A tryptophan sits in a surface loop of this bacterial mRNA interferase, part of a greasy patch that it shares with an isoleucine, a valine and two phenylalanines. That patch, along with a second loop nearer the N-terminus, was the site for a 90-residue minibinder.

The target sequence: MLRGQIWLYRADPTVGDEIGKTRPCVIVSNDEIGVLRLKVVVPITGWSDVFAKIPWMVRIEPTSENGLSKLSVADGFQVRSVSEQRLIKQVGTVSEETIQELGLALAVVLNI

The starting binder: GEKILSREEAKELLKSIGFSEDQMRSLKLRADLLSKLGFSPEEAAKVVVASGQVSEKYRPEMTLVMRVFQKMYKEEQAYKREVLGEDFNQ

The predicted pose of the binder on its target:
Amino acid sequence: MLRGQIWLYRADPTVGDEIGKTRPCVIVSNDEIGVLRLKVVVPITGWSDVFAKIPWMVRIEPTSENGLSKLSVADGFQVRSVSEQRLIKQVGTVSEETIQELGLALAVVLNI
Amino acid sequence: GEKILSREEAKELLKSIGFSEDQMRSLKLRADLLSKLGFSPEEAAKVVVASGQVSEKYRPEMTLVMRVFQKMYKEEQAYKREVLGEDFNQ
Repeated sequence: MLRGQIWLYRADPTVGDEIGKTRPCVIVSNDEIGVLRLKVVVPITGWSDVFAKIPWMVRIEPTSENGLSKLSVADGFQVRSVSEQRLIKQVGTVSEETIQELGLALAVVLNI
Repeated sequence: GEKILSREEAKELLKSIGFSEDQMRSLKLRADLLSKLGFSPEEAAKVVVASGQVSEKYRPEMTLVMRVFQKMYKEEQAYKREVLGEDFNQ
């Protein structure tokens, strides 16, 4: 489980739904922080044109390397820590460019 | 005419559809950021639903809530300009 990998994870239910679902996320935490068995992740969902001008929304086109099946977005506002036990299966890895864009998106969210 | 929810009515509505206190604070922060970017209440509701934060079935309720949050945001900015912003710039 390394920074830049896309994993399926067990997400908490969306508000208004009773059952949580498996969803993709990008691991963004520093690989050298390993004592807590936690990862910091950014959830991924399907792209919508309403996201186009939002600076914390990172567009991700599907590639063979990242394993996504459709145009997607990583939502930096929903960054969170999760137990490694919630991470089920790696589906791919994002590009270095996408990792840098995620860093900028998180800087906007965190005001740094 | 169309009813505009009070701040308390919006809070009660969010509780009734399952928002926790932490989720309400997070939603308000997101709404403020979207207001700063010039999003309408309808657009902001679409963002919150499309991002998977709240179920699609509650999009109408989210629009009502976003109208309240946008009004609060504008009032907060007016207060800061008249009382707090001038202190910062002095």

Nothing here was tested at the bench, so every structure and every change in binding is a model's prediction.

In the starting complex, the binder's second helix lay against target W56 and F77, and its third against target V50, F51 and I54. The binder loop that followed ran along target T14, V15 and G16. All mutations below are in the binder, and each variant was compared with the baseline, the best design up to that point.

## Variant 1: F39R and S55A

F39R with S55A was predicted to reduce affinity sharply, and the complex could not be modelled with confidence. Binder F39, in the loop between helices 2 and 3, had rested on target I54, a nonpolar partner that probably suits arginine poorly. Binder S55 had made a backbone hydrogen bond with target V15 and lain against G16. Alanine can still make that bond, but lacks serine's hydroxyl.

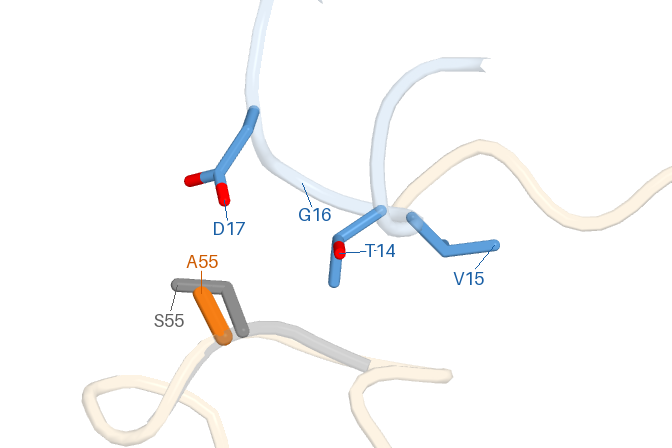
S55A laid onto the earlier design's pose beside target T14 to D17, with the old side chain gray, the new one orange and target residues blue. Throughout, dashed lines are the polar contacts of just the one model drawn; only those that persist from model to model count as bonds in the text.

## Variant 2: Q23L and Y58S

The Q23L and Y58S variant behaved as a poorer binder in the prediction, with no reliable placement. Binder Q23 had only grazed target V15, whereas Y58 had covered target G16. Glycine leaves its backbone open to a flat ring, and a small serine may have been unable to provide that cover.

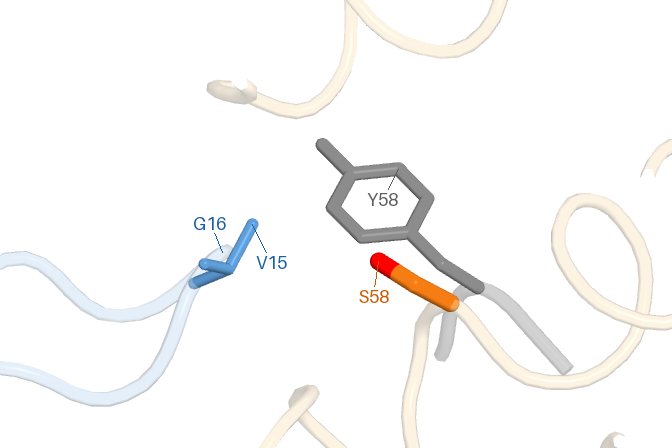
Y58S near target V15 and G16.

## Variant 3: F39I and V54M

Under F39I and V54M, the modelled interface became much weaker and its geometry uncertain. Binder F39 had touched target I54, and binder V54 had touched target V15. Both replacements were still hydrophobic, which suggests that shape mattered at one or both positions: isoleucine is shorter than phenylalanine, and methionine is longer and floppier than valine.

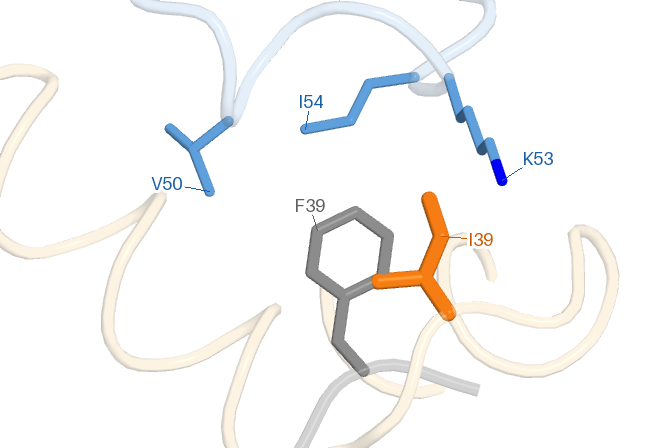
F39I laid onto the earlier design's pose, with target V50, K53 and I54.

## Variant 4: R30Y and S55P

With R30Y and S55P, predicted engagement with the target faded. Binder Y30 kept the contact with target F77 and added W56, but gave up arginine's salt bridge to D75. Binder P55, which has no amide hydrogen to donate, lost the backbone bond to target V15. The bonds from binder G52 and Q53 to that target loop went too, as did L29's contact with target F77. Disrupted loop pairing seems the likeliest cause.

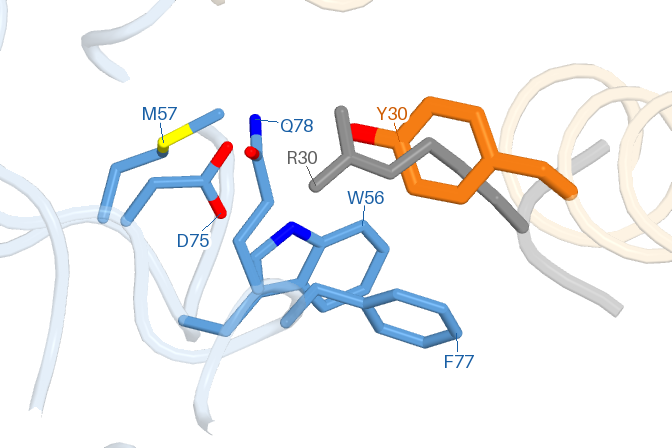
R30Y among target W56, D75 and F77.

## Variant 5: Q53V and K57E

When Q53V and K57E were made, computed binding was comparable to the baseline, and neither was kept. Binder V53 retained the backbone bond to target V15, an interaction that needs no particular side chain. Binder E57 lost lysine's hydrogen bond to the backbone of target G16, so that bond appeared dispensable in this pairing.

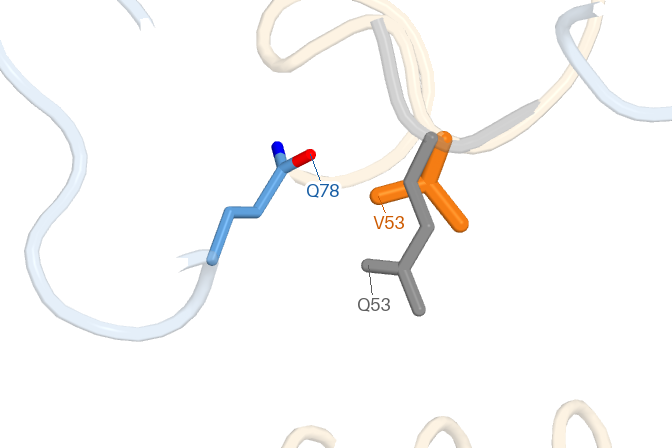
Q53V beside target Q78.

## Variant 6: F19R and S51L

F19R with S51L was expected to bind far more weakly than the baseline, and no dependable complex emerged. Binder F19 had supplied a nonpolar surface for target V15. Binder S51, on helix 3, had fitted against target F51 while making a backbone hydrogen bond to Q78. A charge in the first spot or extra bulk in the second could each explain the loss.

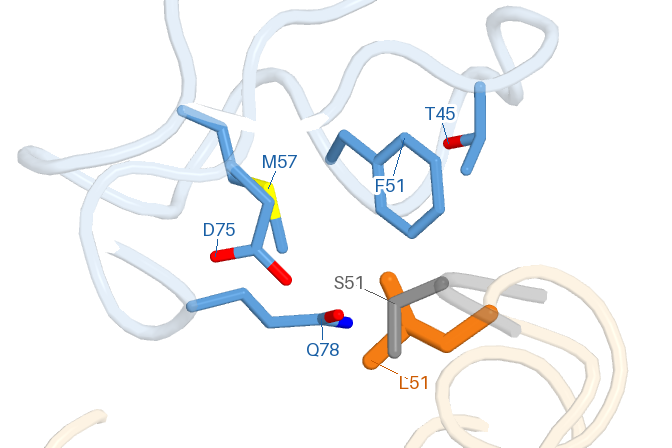
S51L with target F51, D75 and Q78.

## Variant 7: L33F and L37F

L33F and L37F together were predicted to cut affinity steeply, leaving the binder's position in doubt. These leucines sat a turn apart on helix 2, with L33 against target W56 and F77, and L37 against target P55 and W56. Aromatic rings might seem natural partners for tryptophan, but two of them may have overfilled the space.

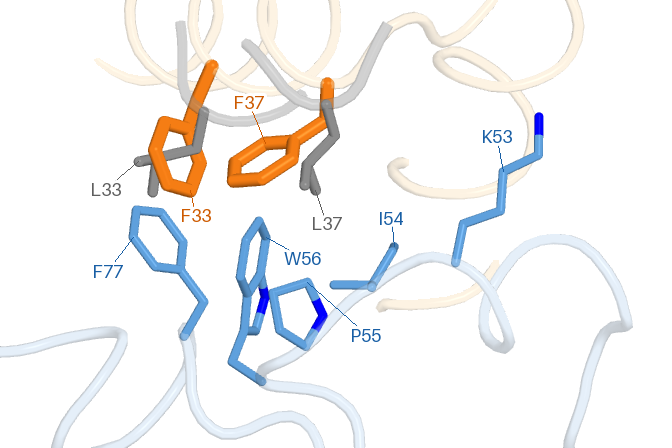
L33F and L37F around target P55, W56 and F77.

## Variant 8: L37A and Q53E

The L37A and Q53E variant was modelled as a badly compromised binder without a settled pose. Alanine probably could not reach target P55 and W56 as leucine had. Glutamate could in principle keep binder Q53's backbone bond to target V15, though its charge may have added a separate cost.

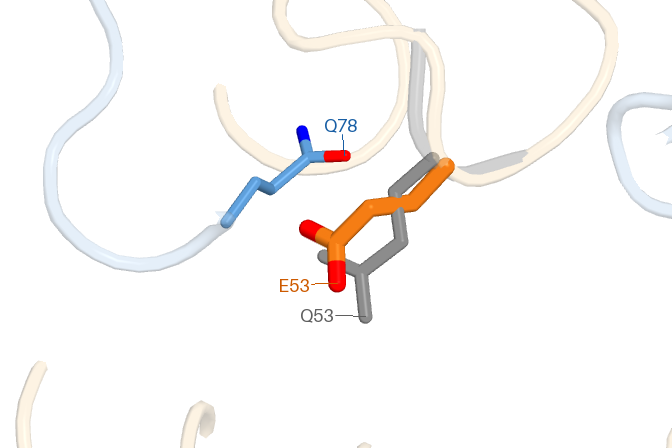
Q53E beside target Q78.

## Variant 9: Q23D and K80L

Under Q23D and K80L, the predicted interface weakened and could no longer be placed reliably. Binder Q23 had merely brushed target V15, and K80, on helix 4, had no consistent contact with the target. The contacts do not explain this result.

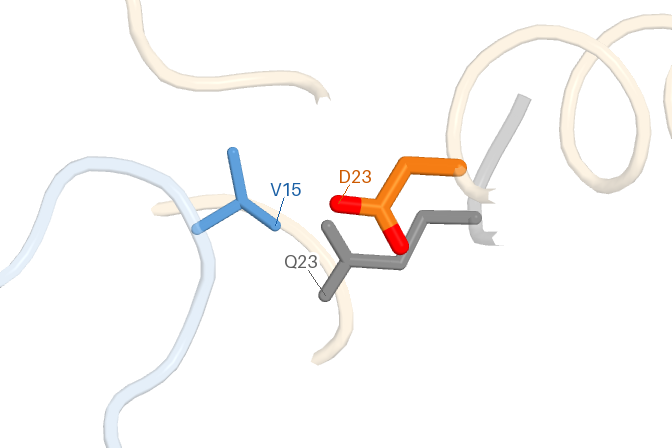
Q23D near target V15.

## Variant 10: S51Q and Q53N

With S51Q and Q53N, computed engagement fell away steeply, and the pose was unresolved. Binder Q53 had bonded to target V15 through its backbone and had already tolerated valine, so suspicion falls more on S51Q. Glutamine, like leucine before it, may have been too large for serine's place between target F51 and Q78.

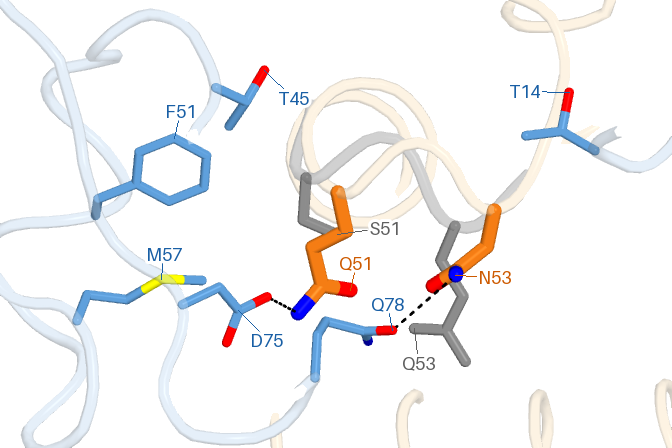
S51Q and Q53N with target T14, F51 and Q78.

## Variant 11: K46E and A50E

When K46E and A50E were made, predicted binding was better, and this design became the baseline. Both positions lay on helix 3. Binder E46 settled against target V50, which lysine had only skimmed, while binder E50 kept alanine's contact with target F51 and also reached S48. Binder V54 slipped away from target V15.

Neither glutamate made a salt bridge with the target. Their carbon stems may have broadened the packing while their charges stayed near water, though the two contributions cannot be separated.

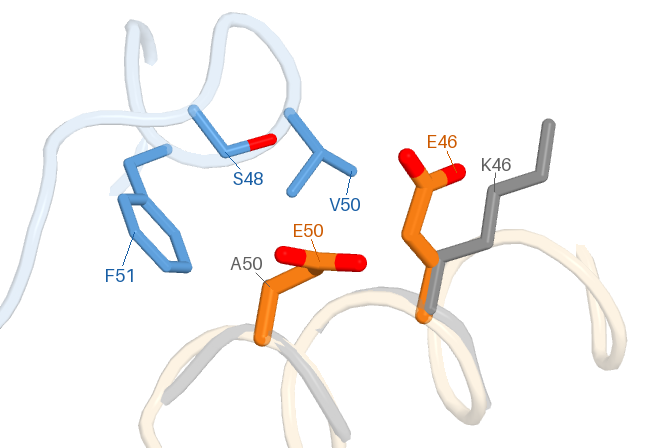
K46E and A50E against target S48, V50 and F51.

## Variant 12: F39P and K57E

F39P with K57E was expected to bind much more weakly than the new baseline, and gave no trustworthy pose. Binder F39 had by now been touching both target V50 and I54. K57E removed the lysine that bonded to target G16, but had been tolerated in variant 5. Proline, which drops the ring and constrains the backbone, was therefore the stronger suspect.

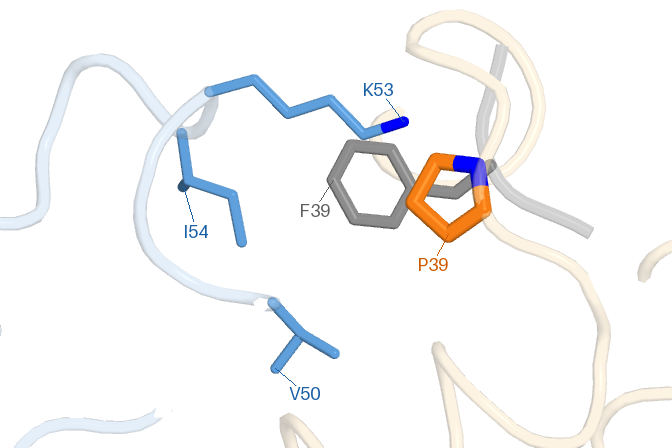
F39P with target V50, K53 and I54.

## Variant 13: L29I and V54E

L29I with V54E was predicted to lower affinity greatly, with the arrangement of the complex unclear. Binder L29 had leaned on target F77, and isoleucine's branch near the backbone may have fitted helix 2 less well. Binder V54 had only lightly touched target T14 and V15, but a glutamate there could have been repelled by nearby target D17 and E18.

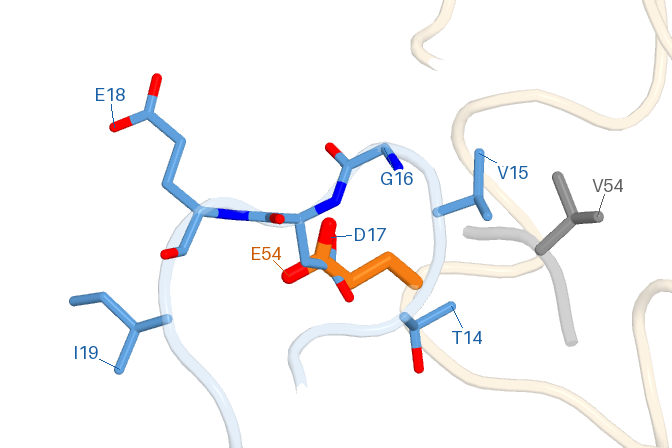
V54E laid onto the earlier design's pose, alongside target T14 to I19.

## Variant 14: L34V and F39Q

The L34V and F39Q variant behaved as a much poorer binder in the model. The shorter binder V34 held on to target W56 but lost I54. Binder Q39 traded the ring's packing on target V50 and I54 for a hydrogen bond to the V50 backbone. Although binder L37 picked up target I54, these new contacts apparently could not replace the lost hydrophobic cover.

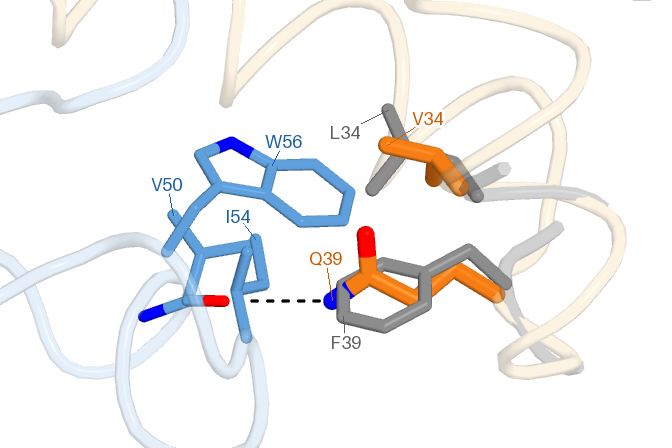
L34V and F39Q facing target V50, I54 and W56.

## Variant 15: E46R and V47L

Under E46R and V47L, the computed interface became far weaker, with no convincing pose. Binder E46 had lain on target V50, and V47 on both V50 and I54. Arginine put back the positive charge removed in variant 11, while leucine may have crowded a snug contact.

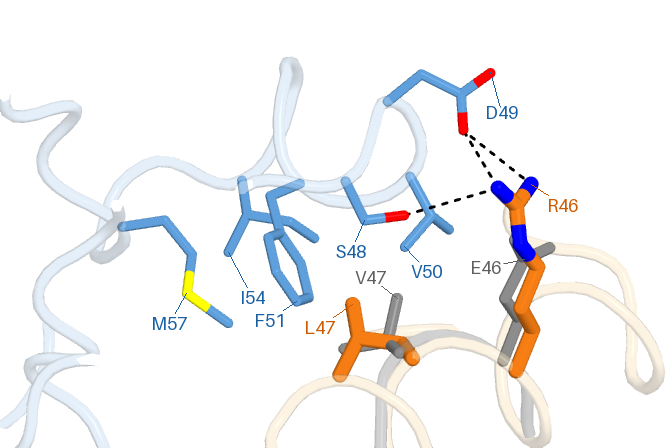
E46R and V47L near target D49, V50, F51 and I54.

## Variant 16: V47I and Q53F

With V47I and Q53F, predicted engagement declined. Binder I47 still met target V50 and I54, and F53 kept the backbone bond to target V15. Elsewhere, binder Q23 gained a contact with target V15 and L34 lost its contact with target I54. Isoleucine's extra carbon may have nudged the helices, but the contacts give no firm explanation.

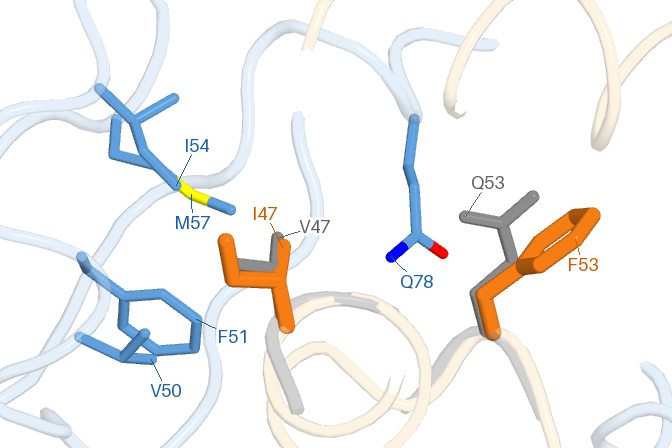
V47I and Q53F with target V50, I54 and Q78.

## Variant 17: R30Q and V48A

When R30Q and V48A were made, predicted binding was far better, and both were carried into the baseline. Binder Q30 stayed against target F77 but lost the salt bridge to D75, and binder V54 returned to target V15. Position 48, on helix 3, made no lasting target contact as either valine or alanine.

The salt bridge was evidently not essential. A neutral glutamine may be cheaper to bury beside F77, or the smaller alanine may have let the binder's helices settle. Neither was tried alone.

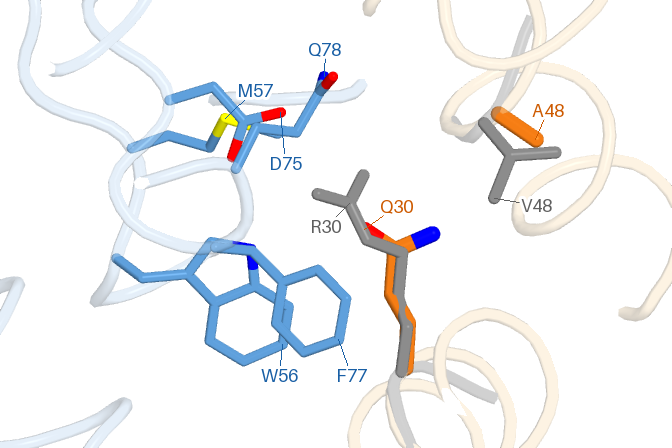
R30Q and V48A, with target W56, D75 and F77.

## Variant 18: L29R and L37I

L29R with L37I was expected to bind on par with the baseline, and was not adopted. Binder R29 still lay on target F77, plausibly through its long carbon stem. Binder I37 touched target I54 in place of W56, and L33 regained target F77. The packing seemed to have been redistributed with little net change.

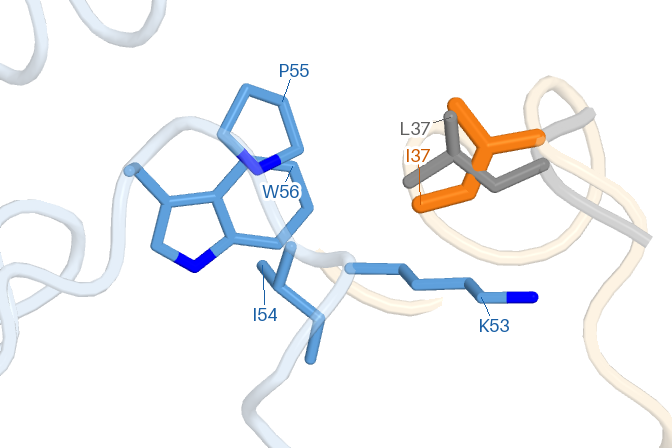
L37I beside target I54, P55 and W56.

## What the predictions favor

The best design was variant 17, which carried R30Q, K46E, V48A and A50E. It was predicted to bind far better than the starting design, through a confidently modelled interface.

Its sequence: GEKILSREEAKELLKSIGFSEDQMRSLKLQADLLSKLGFSPEEAAEVAVESGQVSEKYRPEMTLVMRVFQKMYKEEQAYKREVLGEDFNQ

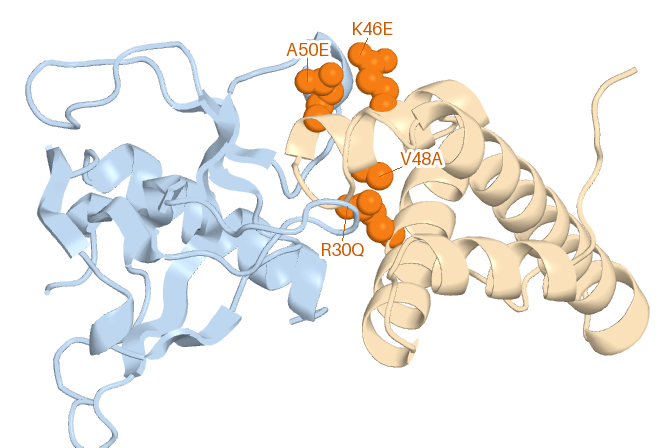
The final complex, with the target pale blue, the binder pale orange and side chains that differ from the start as orange spheres.

Because mutations always came in pairs, preferences at single positions remain inferences. For the target's patch of V50, F51, I54, W56 and F77, the predictions favored closely fitted hydrophobic side chains: leucines at binder 33 and 34, leucine or isoleucine at 37, phenylalanine at 39 and valine at 47. Every variant that replaced binder F39 fared much worse. Around the edge, they favored glutamates at binder 46 and 50, and glutamine at 30 together with alanine at 48. Binder 29 accepted leucine or arginine against target F77.

Along the target's T14 to D17 loop, the favored design made backbone hydrogen bonds through binder G52 and S55, with the serine also bonding to target D17. Binder F19 and V54 covered target V15, and Y58 covered G16. The predictions argued against proline at binder 55, charge at 19 or 54, larger residues in place of S51, and trading hydrophobic cover in the main patch for polar contacts.